# Reading a nanobody interface with mannose-6-phosphate isomerase

The starting design was a nanobody that rested mainly on surface loops of a bacterial mannose-6-phosphate isomerase. All structures and outcomes described here were predicted by computer, and none was checked in the laboratory.

Target: MIEKISLLPEADRLTEFWSQRVLAQGNGTLFKVAKGIGSTTWHRHDDQDETFLLLEGTLTVQLRDGDVELSPGDLLVIPRGVEHCPRADDEVKFLLVGPEITSTAAGGKPAWS

Starting nanobody: EVQLVESGGGLVQPGGSLTLSCAASGFTVSDADMAWYRQAPGKKRELVAGVTVKGKPYYMDSVKGRFTISRDNAKNSVYLQMNSLRAEDTAVYYCAAHIRDSSGEPYWGQGTLVTVSS

Here is the predicted structure of the unmutated complex.
């Protein structure tokens, strides 16, 4: 059955900050929502580009060579291998888009932060 | 040198209260996103509560309504008031600082043990 997914209500059901919930998959791409506030740690993903689409609030994505501020409707692609550190002064809700990537022989999907 | 020193942990009965303190030196607490994490034996360290540079507090769902984070800029300190404590709140509690405009990892304190037991 084809059913729509309402991204903001799904983000509202999240119980943890900076944790992803996979909502859908299409063309080998995962659509994941998260919410955040405060700071994360610096990290990178060697296996995939990571796309942020901001849904609500203001997200600052810190990069080693300068910060990028996202407002609702803004899209940002972080290329693989690029360190980044998202932070927010008030709660943000955002979509993450990327291919499904399994870790090596240890199994499971990589943690996003 | 940046340092974070936690204090106020101890043994408390279920339903009781404790106040944790985090004294900061080497930076101004209002320049950082300050947070409390906890780690119970055999579990991963998890966020408990935080306060952003702009003073916005936030909490994990299981402590909302029971815990209150506050920041005292004059004492360069952050506090966690813990009320209605439960056995599952037993953990080592850590203060963490993500200093604004720093490109480094967060700074961590040494931790203070909270045991909730009859």
């Amino acid at each position: 059955m084809i059913e729509k997914i309402s991204l903001l209500p799904e983000a509202d059901r999240l119980t943890e900050f900076w944790s992803q919930r996979v909502l859908a998959q299409g063309n080998g791409t995962l659509f994941k929502v998260a919410k955040g506030i405060g700071s994360t740690t610096w990290h990178r993903h060697d296996d995939q580009d990571e796309t942020f689409l901001l849904l609500e609030g203001t997200l600052t994505v810190q990069l080693r060579d300068g910060d990028v501020e996202l407002s609702p409707g803004d899209l940002l692609v972080i290329p693989r291998g690029v360190e980044h550190c998202p932070r927010a002064d008030d709660e943000v809700k955002f979509l993450l888009v990327g291919p499904e990537i399994t870790s090596t022989a240890a199994g499971g999907k990589p943690a996003w932060s | 040198e940046v340092q974070l020193v936690e204090s106020g942990g101890g043994l408390v009965q279920p339903g009781g209260s404790l106040t944790l303190s985090c004294a900061a030196s080497g930076f101004t607490v209002s320049d950082a996103d300050m947070a409390w994490y906890r780690q119970a034996p055999g579990k991963k360290r998890e966020l408990v509560a935080g306060v952003t540079v702009k003073g916005k507090p936030y909490y994990m769902d299981s402590v909302k309504g029971r815990f209150t984070i506050s920041r005292d800029n004059a004492k360069n300190s952050v506090y966690l008031q813990m009320n209605s404590l439960r056995a599952e709140d037993t953990a080592v509690y850590y203060c963490a600082a993500h200093i604004r405009d720093s490109s480094g990892e967060p700074y961590w304190g040494q931790g203070t043990l909270v045991t909730v037991s009859s």

Numbering runs sequentially along each chain, without an antibody scheme. In the binder's CDR1, Asp33 lay against target Gly38 and Ser39. In CDR2, Thr52 and Lys54 engaged target Asp89, while Tyr58 covered target Phe17, Ile37 and Gly38. In CDR3, His98 and Pro106 met the target stretch from Ser39 to Thr41, and Ser103 hydrogen-bonded to target Arg64. Binder Arg100 formed a salt bridge with target Asp89 but sat near the target's positive Arg87.

## CDR2 and CDR3 on the target's loops

The first variant carried asparagine in place of Lys56 and arginine in place of Ser103, and it outperformed the starting design in silico. Lys56 had only grazed the target, whereas Asn56 hydrogen-bonded to target Asp90 and the Asp89 backbone. Arg103 kept a backbone hydrogen bond to target Arg64, bonded to the target's Leu63 backbone and paired with its Asp67. Binder Glu105 also gained a salt bridge to target Arg64, while Lys54 lost its own. Neither substitution could be credited alone, and both entered the reference, the best design so far, on which each next variant was built.

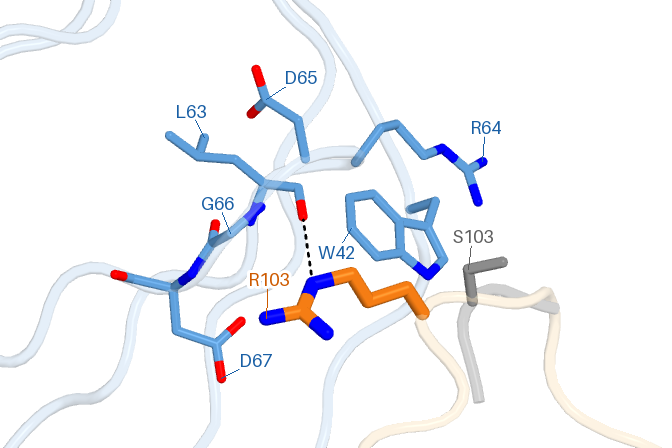
Arginine (orange) in place of Ser103 (gray), with target residues including Leu63, Arg64 and Asp67 in blue. Throughout, dashed lines are the polar contacts of just the one model drawn; the text goes by what most predictions agree on, which may be fewer bonds.

Glutamine in place of Val53 was predicted to stabilize the complex and joined the reference. Valine had hardly reached target Asp89, but the longer glutamine lay against target Arg87. The pose shifted: binder Asp33 formed a salt bridge with that arginine, and binder Arg100 left its vicinity to meet target Trp42. This better arrangement of charges may have outweighed the contacts lost with target Thr15 and Thr40.

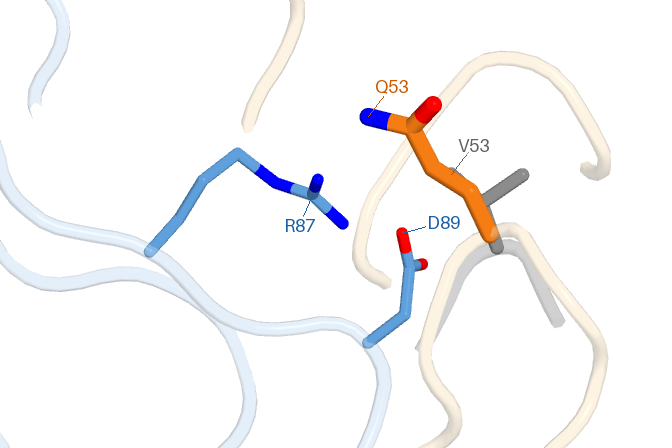
Glutamine in place of Val53, beside target Arg87 and Asp89.

## Around target Arg87 and Asp89

With glutamate in place of Asp33 and aspartate in place of Asn56, the design ranked far worse. It could not be placed reliably on the target, so its contacts were unknown. A longer acid may have fitted poorly against target Gly38 and Ser39, and Asp56 would have brought negative charge toward target Asp90.

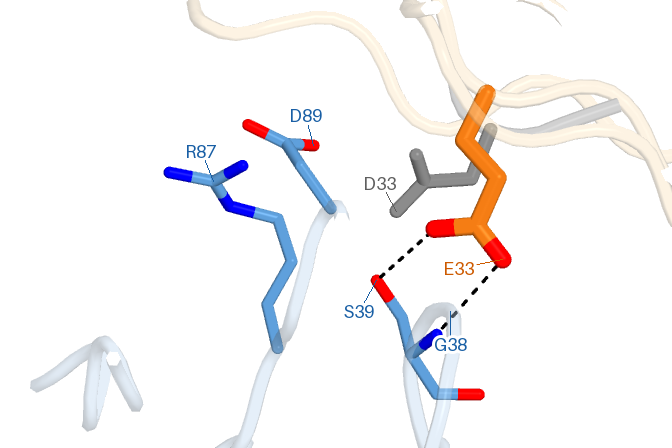
Glutamate in place of Asp33, with target Gly38, Ser39, Arg87 and Asp89.

Serine in place of Asp33, together with histidine in place of Asn56, underperformed by a wide margin in silico. Again no trustworthy pose emerged. Serine could not have kept the salt bridge to target Arg87, and histidine may not have reproduced asparagine's hydrogen bonds, but their effects could not be separated.

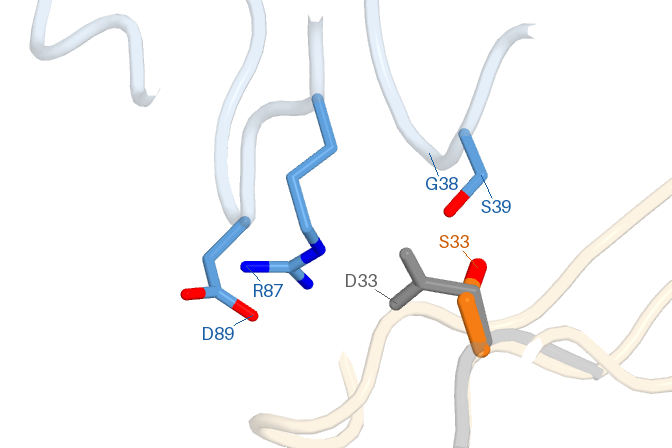
Serine in place of Asp33, laid onto the earlier pose near target Gly38, Ser39, Arg87 and Asp89.

Valine in place of Thr52 and histidine in place of Arg100 were predicted to destabilize the complex severely, leaving its geometry uncertain. In the reference, Thr52 hydrogen-bonded to the target's Asp89 backbone, and Arg100 reached past target Trp42 and Gln62 to pair with Asp67. Valine lacks threonine's hydroxyl, and histidine is shorter than arginine and mostly neutral, so either could have been responsible.

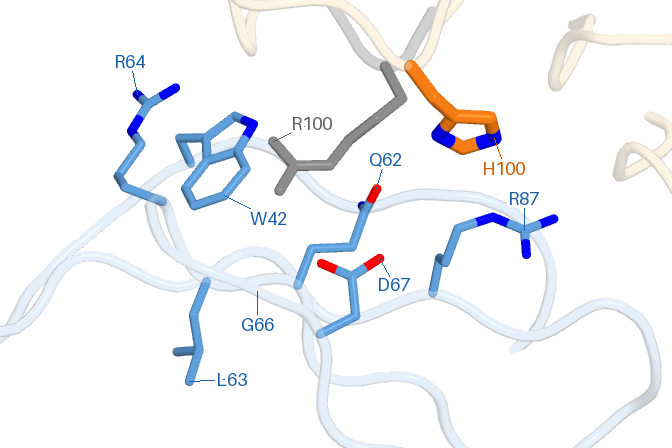
Histidine in place of Arg100, laid onto the earlier pose near target Trp42, Gln62, Leu63 and Asp67.

## The target's Arg64 patch and acidic loop

Serine in place of Gly104 ranked better, and this variant became the reference. Glycine had merely brushed target Trp42 and Arg64, whereas serine hydrogen-bonded to target Arg64 and Glu83. A hydroxyl can donate and accept hydrogen bonds, which probably suited a site lined by opposite charges.

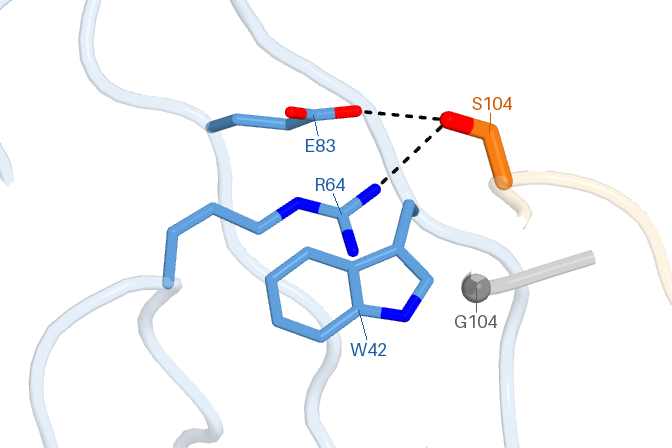
Serine in place of Gly104, with target Trp42, Arg64 and Glu83.

Isoleucine in place of Thr52 ranked far worse and yielded no dependable pose. Threonine had nestled against target Ile37 while bonding to the Asp89 backbone. Isoleucine is similarly branched but larger and wholly nonpolar, so the missing hydroxyl, the added bulk or both probably mattered.

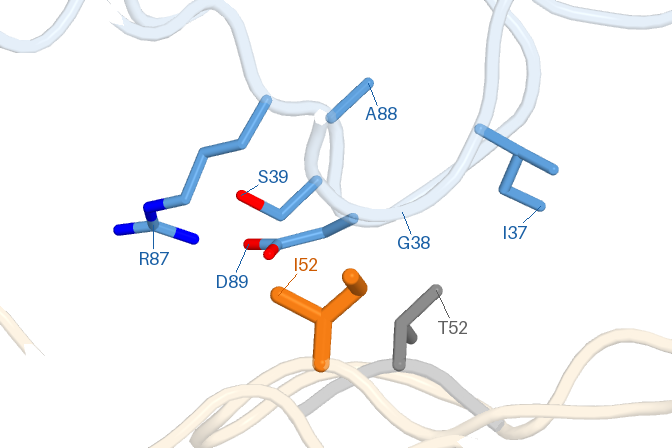
Isoleucine in place of Thr52, among target residues including Ile37 and Asp89.

A variant with arginine in place of Asn56 and valine in place of Ser102 greatly underperformed in silico. Arg56 exchanged asparagine's hydrogen bonds for contact with target Ile37 and a salt bridge to Asp90, while Val102 made no lasting contact. Binder Gln53 and Lys54 lost their backbone hydrogen bonds to target Asp89, suggesting that the new charge pair could not compensate for a less well seated CDR2.

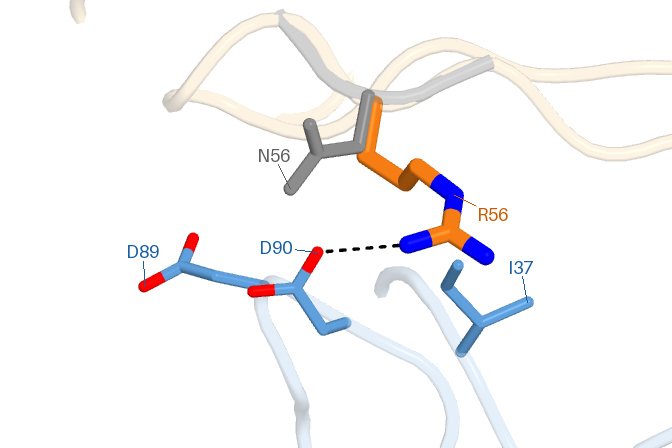
Arginine in place of Asn56, with target Ile37, Asp89 and Asp90.

Tyrosine in place of Glu105 was predicted to destabilize the complex. Glu105 no longer had a steady partner in the reference, and the ring only skimmed target Thr41. The cost seemed indirect: binder Ser104 lost its hydrogen bonds to target Arg64 and Glu83, and binder Arg100 came away from target Trp42.

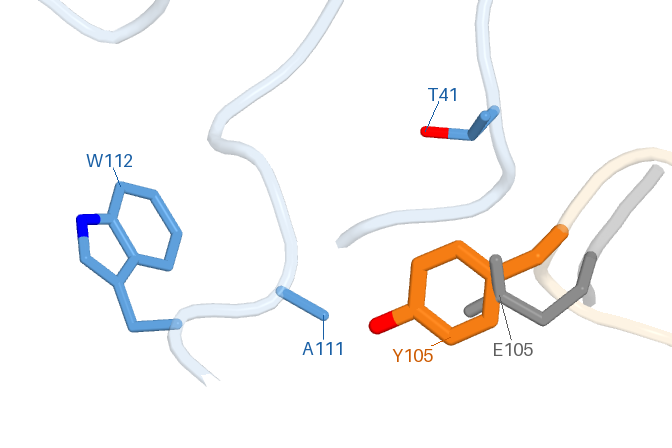
Tyrosine in place of Glu105, with target Thr41, Ala111 and Trp112.

Asparagine in place of Lys54, combined with tyrosine in place of Ser104, ranked far worse. Asn54 still bonded to target Asp89, and Tyr104 gave up target Arg64 to lie against Trp42 and His43 and bond to Arg44 and Glu83. These plausible contacts did not explain so large a drop. Binder Gln53 did lose its backbone bond to target Asp89, however, and Arg100 its contact with target Trp42.

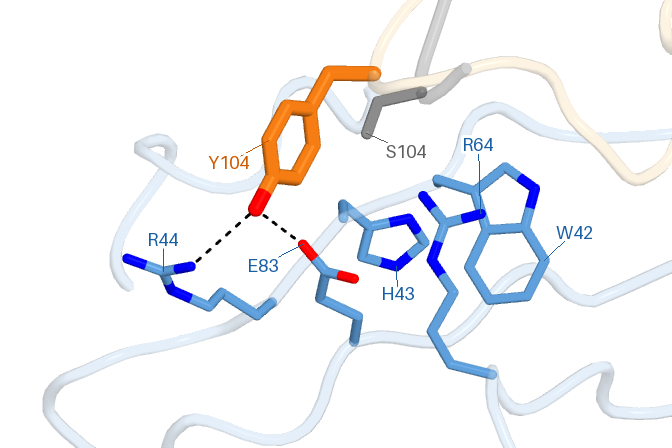
Tyrosine in place of Ser104, with target Trp42, His43, Arg44, Arg64 and Glu83.

## The end of CDR2 and its partners

Methionine in place of Tyr58 and asparagine in place of Arg100 underperformed heavily in silico, and no credible pose was found. The pair removed the aromatic ring from target Phe17 and Ile37 and the positive charge from target Asp67. The share due to each remained unknown.

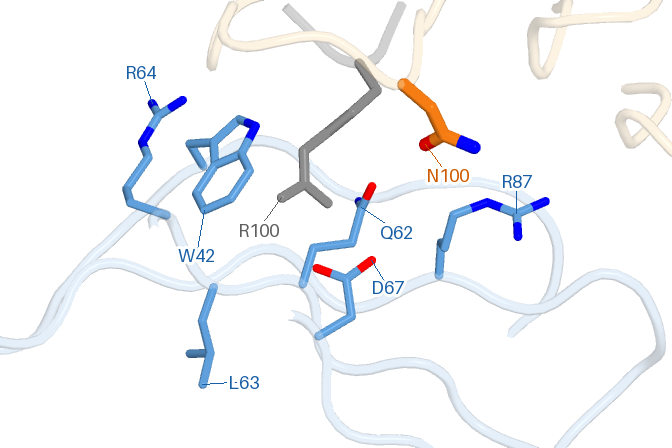
Asparagine in place of Arg100, laid onto the earlier pose near target Trp42, Gln62 and Asp67.

Tyrosine in place of Asn56, with aspartate in place of Ser102, was predicted to destabilize the complex greatly. Tyr56 leaned on target Asp90 without asparagine's hydrogen bonds, and position 102 stayed at the fringe of target Arg64. The lost bonds offered the likelier explanation, though neither substitution was tried alone.

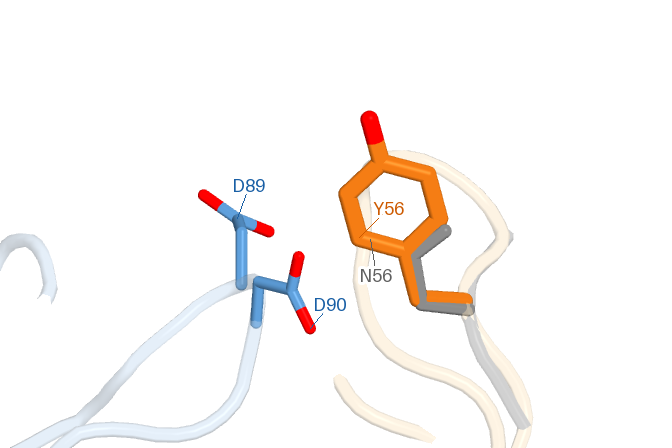
Tyrosine in place of Asn56, beside target Asp89 and Asp90.

Aspartate in place of Asn56, this time on its own, ranked worse. The hydrogen bonds to target Asp90 and the Asp89 backbone disappeared, leaving a negative charge near Asp90, and binder Gln53 lost its backbone bond too. Because aspartate nearly matches asparagine in shape, this pointed to a need for the neutral amide, which can donate hydrogen bonds.

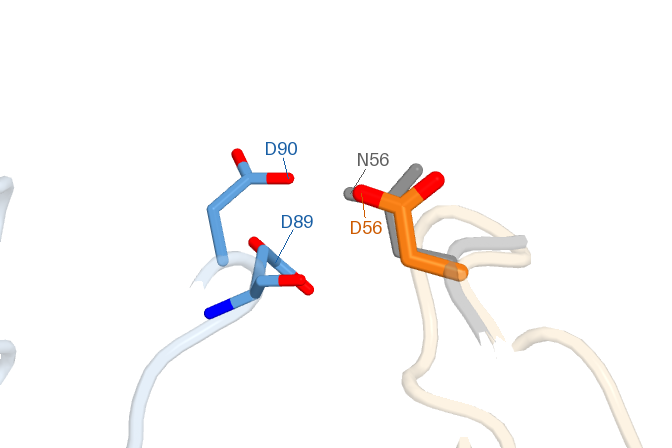
Aspartate in place of Asn56, beside target Asp89 and Asp90.

## CDR3 beside target Trp42 and the Gln62 strand

Histidine in place of Arg103 left the ranking about the same and was not kept. Although Arg103 had once paired with target Asp67, by now it only grazed target Trp42 and Arg64. Histidine was similarly peripheral, which may explain the tolerance, even though binder Ser104 lost its bond to target Glu83.

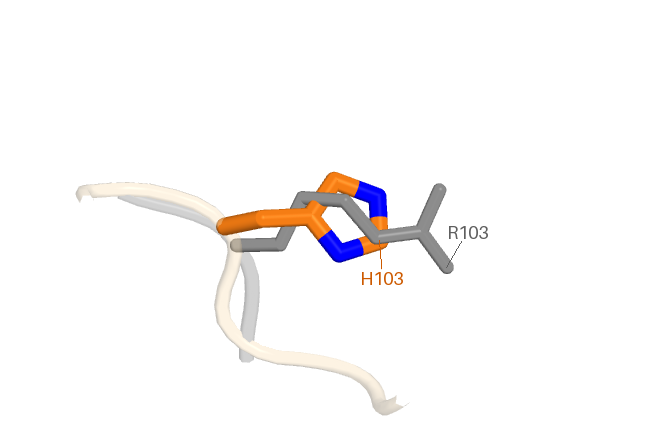
Histidine in place of Arg103, with no target residue near enough to be drawn.

Glutamate in place of Ser102 made no appreciable difference in silico, and the reference stood. Either side chain made only glancing contact with target Arg64, and the added negative charge produced no salt bridge.

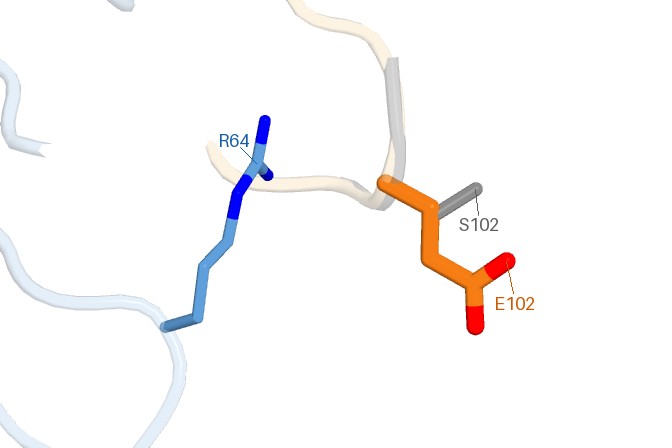
Glutamate in place of Ser102, near target Arg64.

Leucine in place of Arg100 underperformed the reference in silico. Arginine had lain along target Trp42 and Gln62, hydrogen-bonded to Gln62 and the Leu63 backbone, and paired with Asp67. Leucine simply rested on target Arg87, and CDR2 lost backbone bonds to target Asp89. New hydrogen bonds from binder Asp33 and Arg103 apparently could not replace arginine's reach and charge.

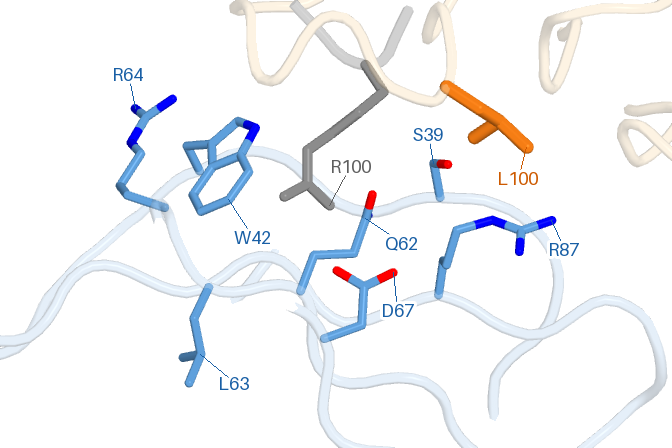
Leucine in place of Arg100, among target residues including Trp42, Gln62, Asp67 and Arg87.

## The interface as a whole

The best design carried Gln53, Asn56, Arg103 and Ser104. It ranked far better than the start, and its interface was predicted with confidence.

Final nanobody: EVQLVESGGGLVQPGGSLTLSCAASGFTVSDADMAWYRQAPGKKRELVAGVTQKGNPYYMDSVKGRFTISRDNAKNSVYLQMNSLRAEDTAVYYCAAHIRDSRSEPYWGQGTLVTVSS

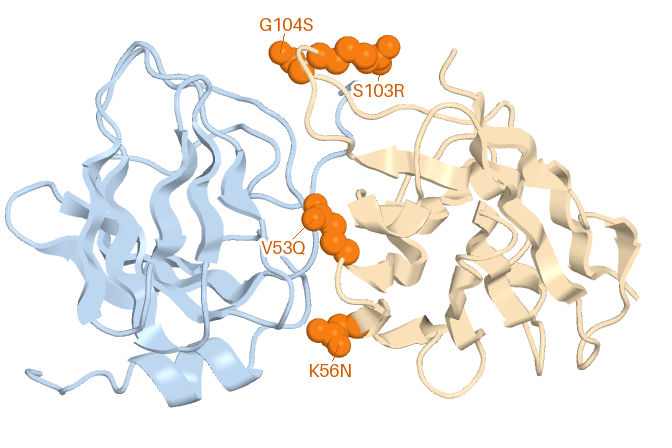
The final complex, with the target pale blue, the binder pale orange and side chains that differ from the start as orange spheres.

The predictions favored a closely fitted, largely polar CDR2 against the target's stretch from Arg87 to Asp90: a small hydroxyl-bearing threonine at 52, a glutamine at 53 long enough to reach target Arg87, and a neutral asparagine at 56. In CDR3, they favored a long, positive arginine at 100 for target Trp42 and Asp67, and a small serine at 104 between target Arg64 and Glu83. Binder Asp33 supplied a counter-charge for target Arg87, and Tyr58 an aromatic face for target Phe17, although neither was varied alone.

Binder positions 102 and 103 tolerated the single substitutions tried. The predictions argued against a larger nonpolar residue at 52, an acid at 56, leucine at 100 and tyrosine at 105, and, on the weaker evidence of paired substitutions, against bulky residues at 56 and 104. Across the interface, they generally favored keeping the hydrogen bonds around target Asp89 intact over gaining new contacts at their expense.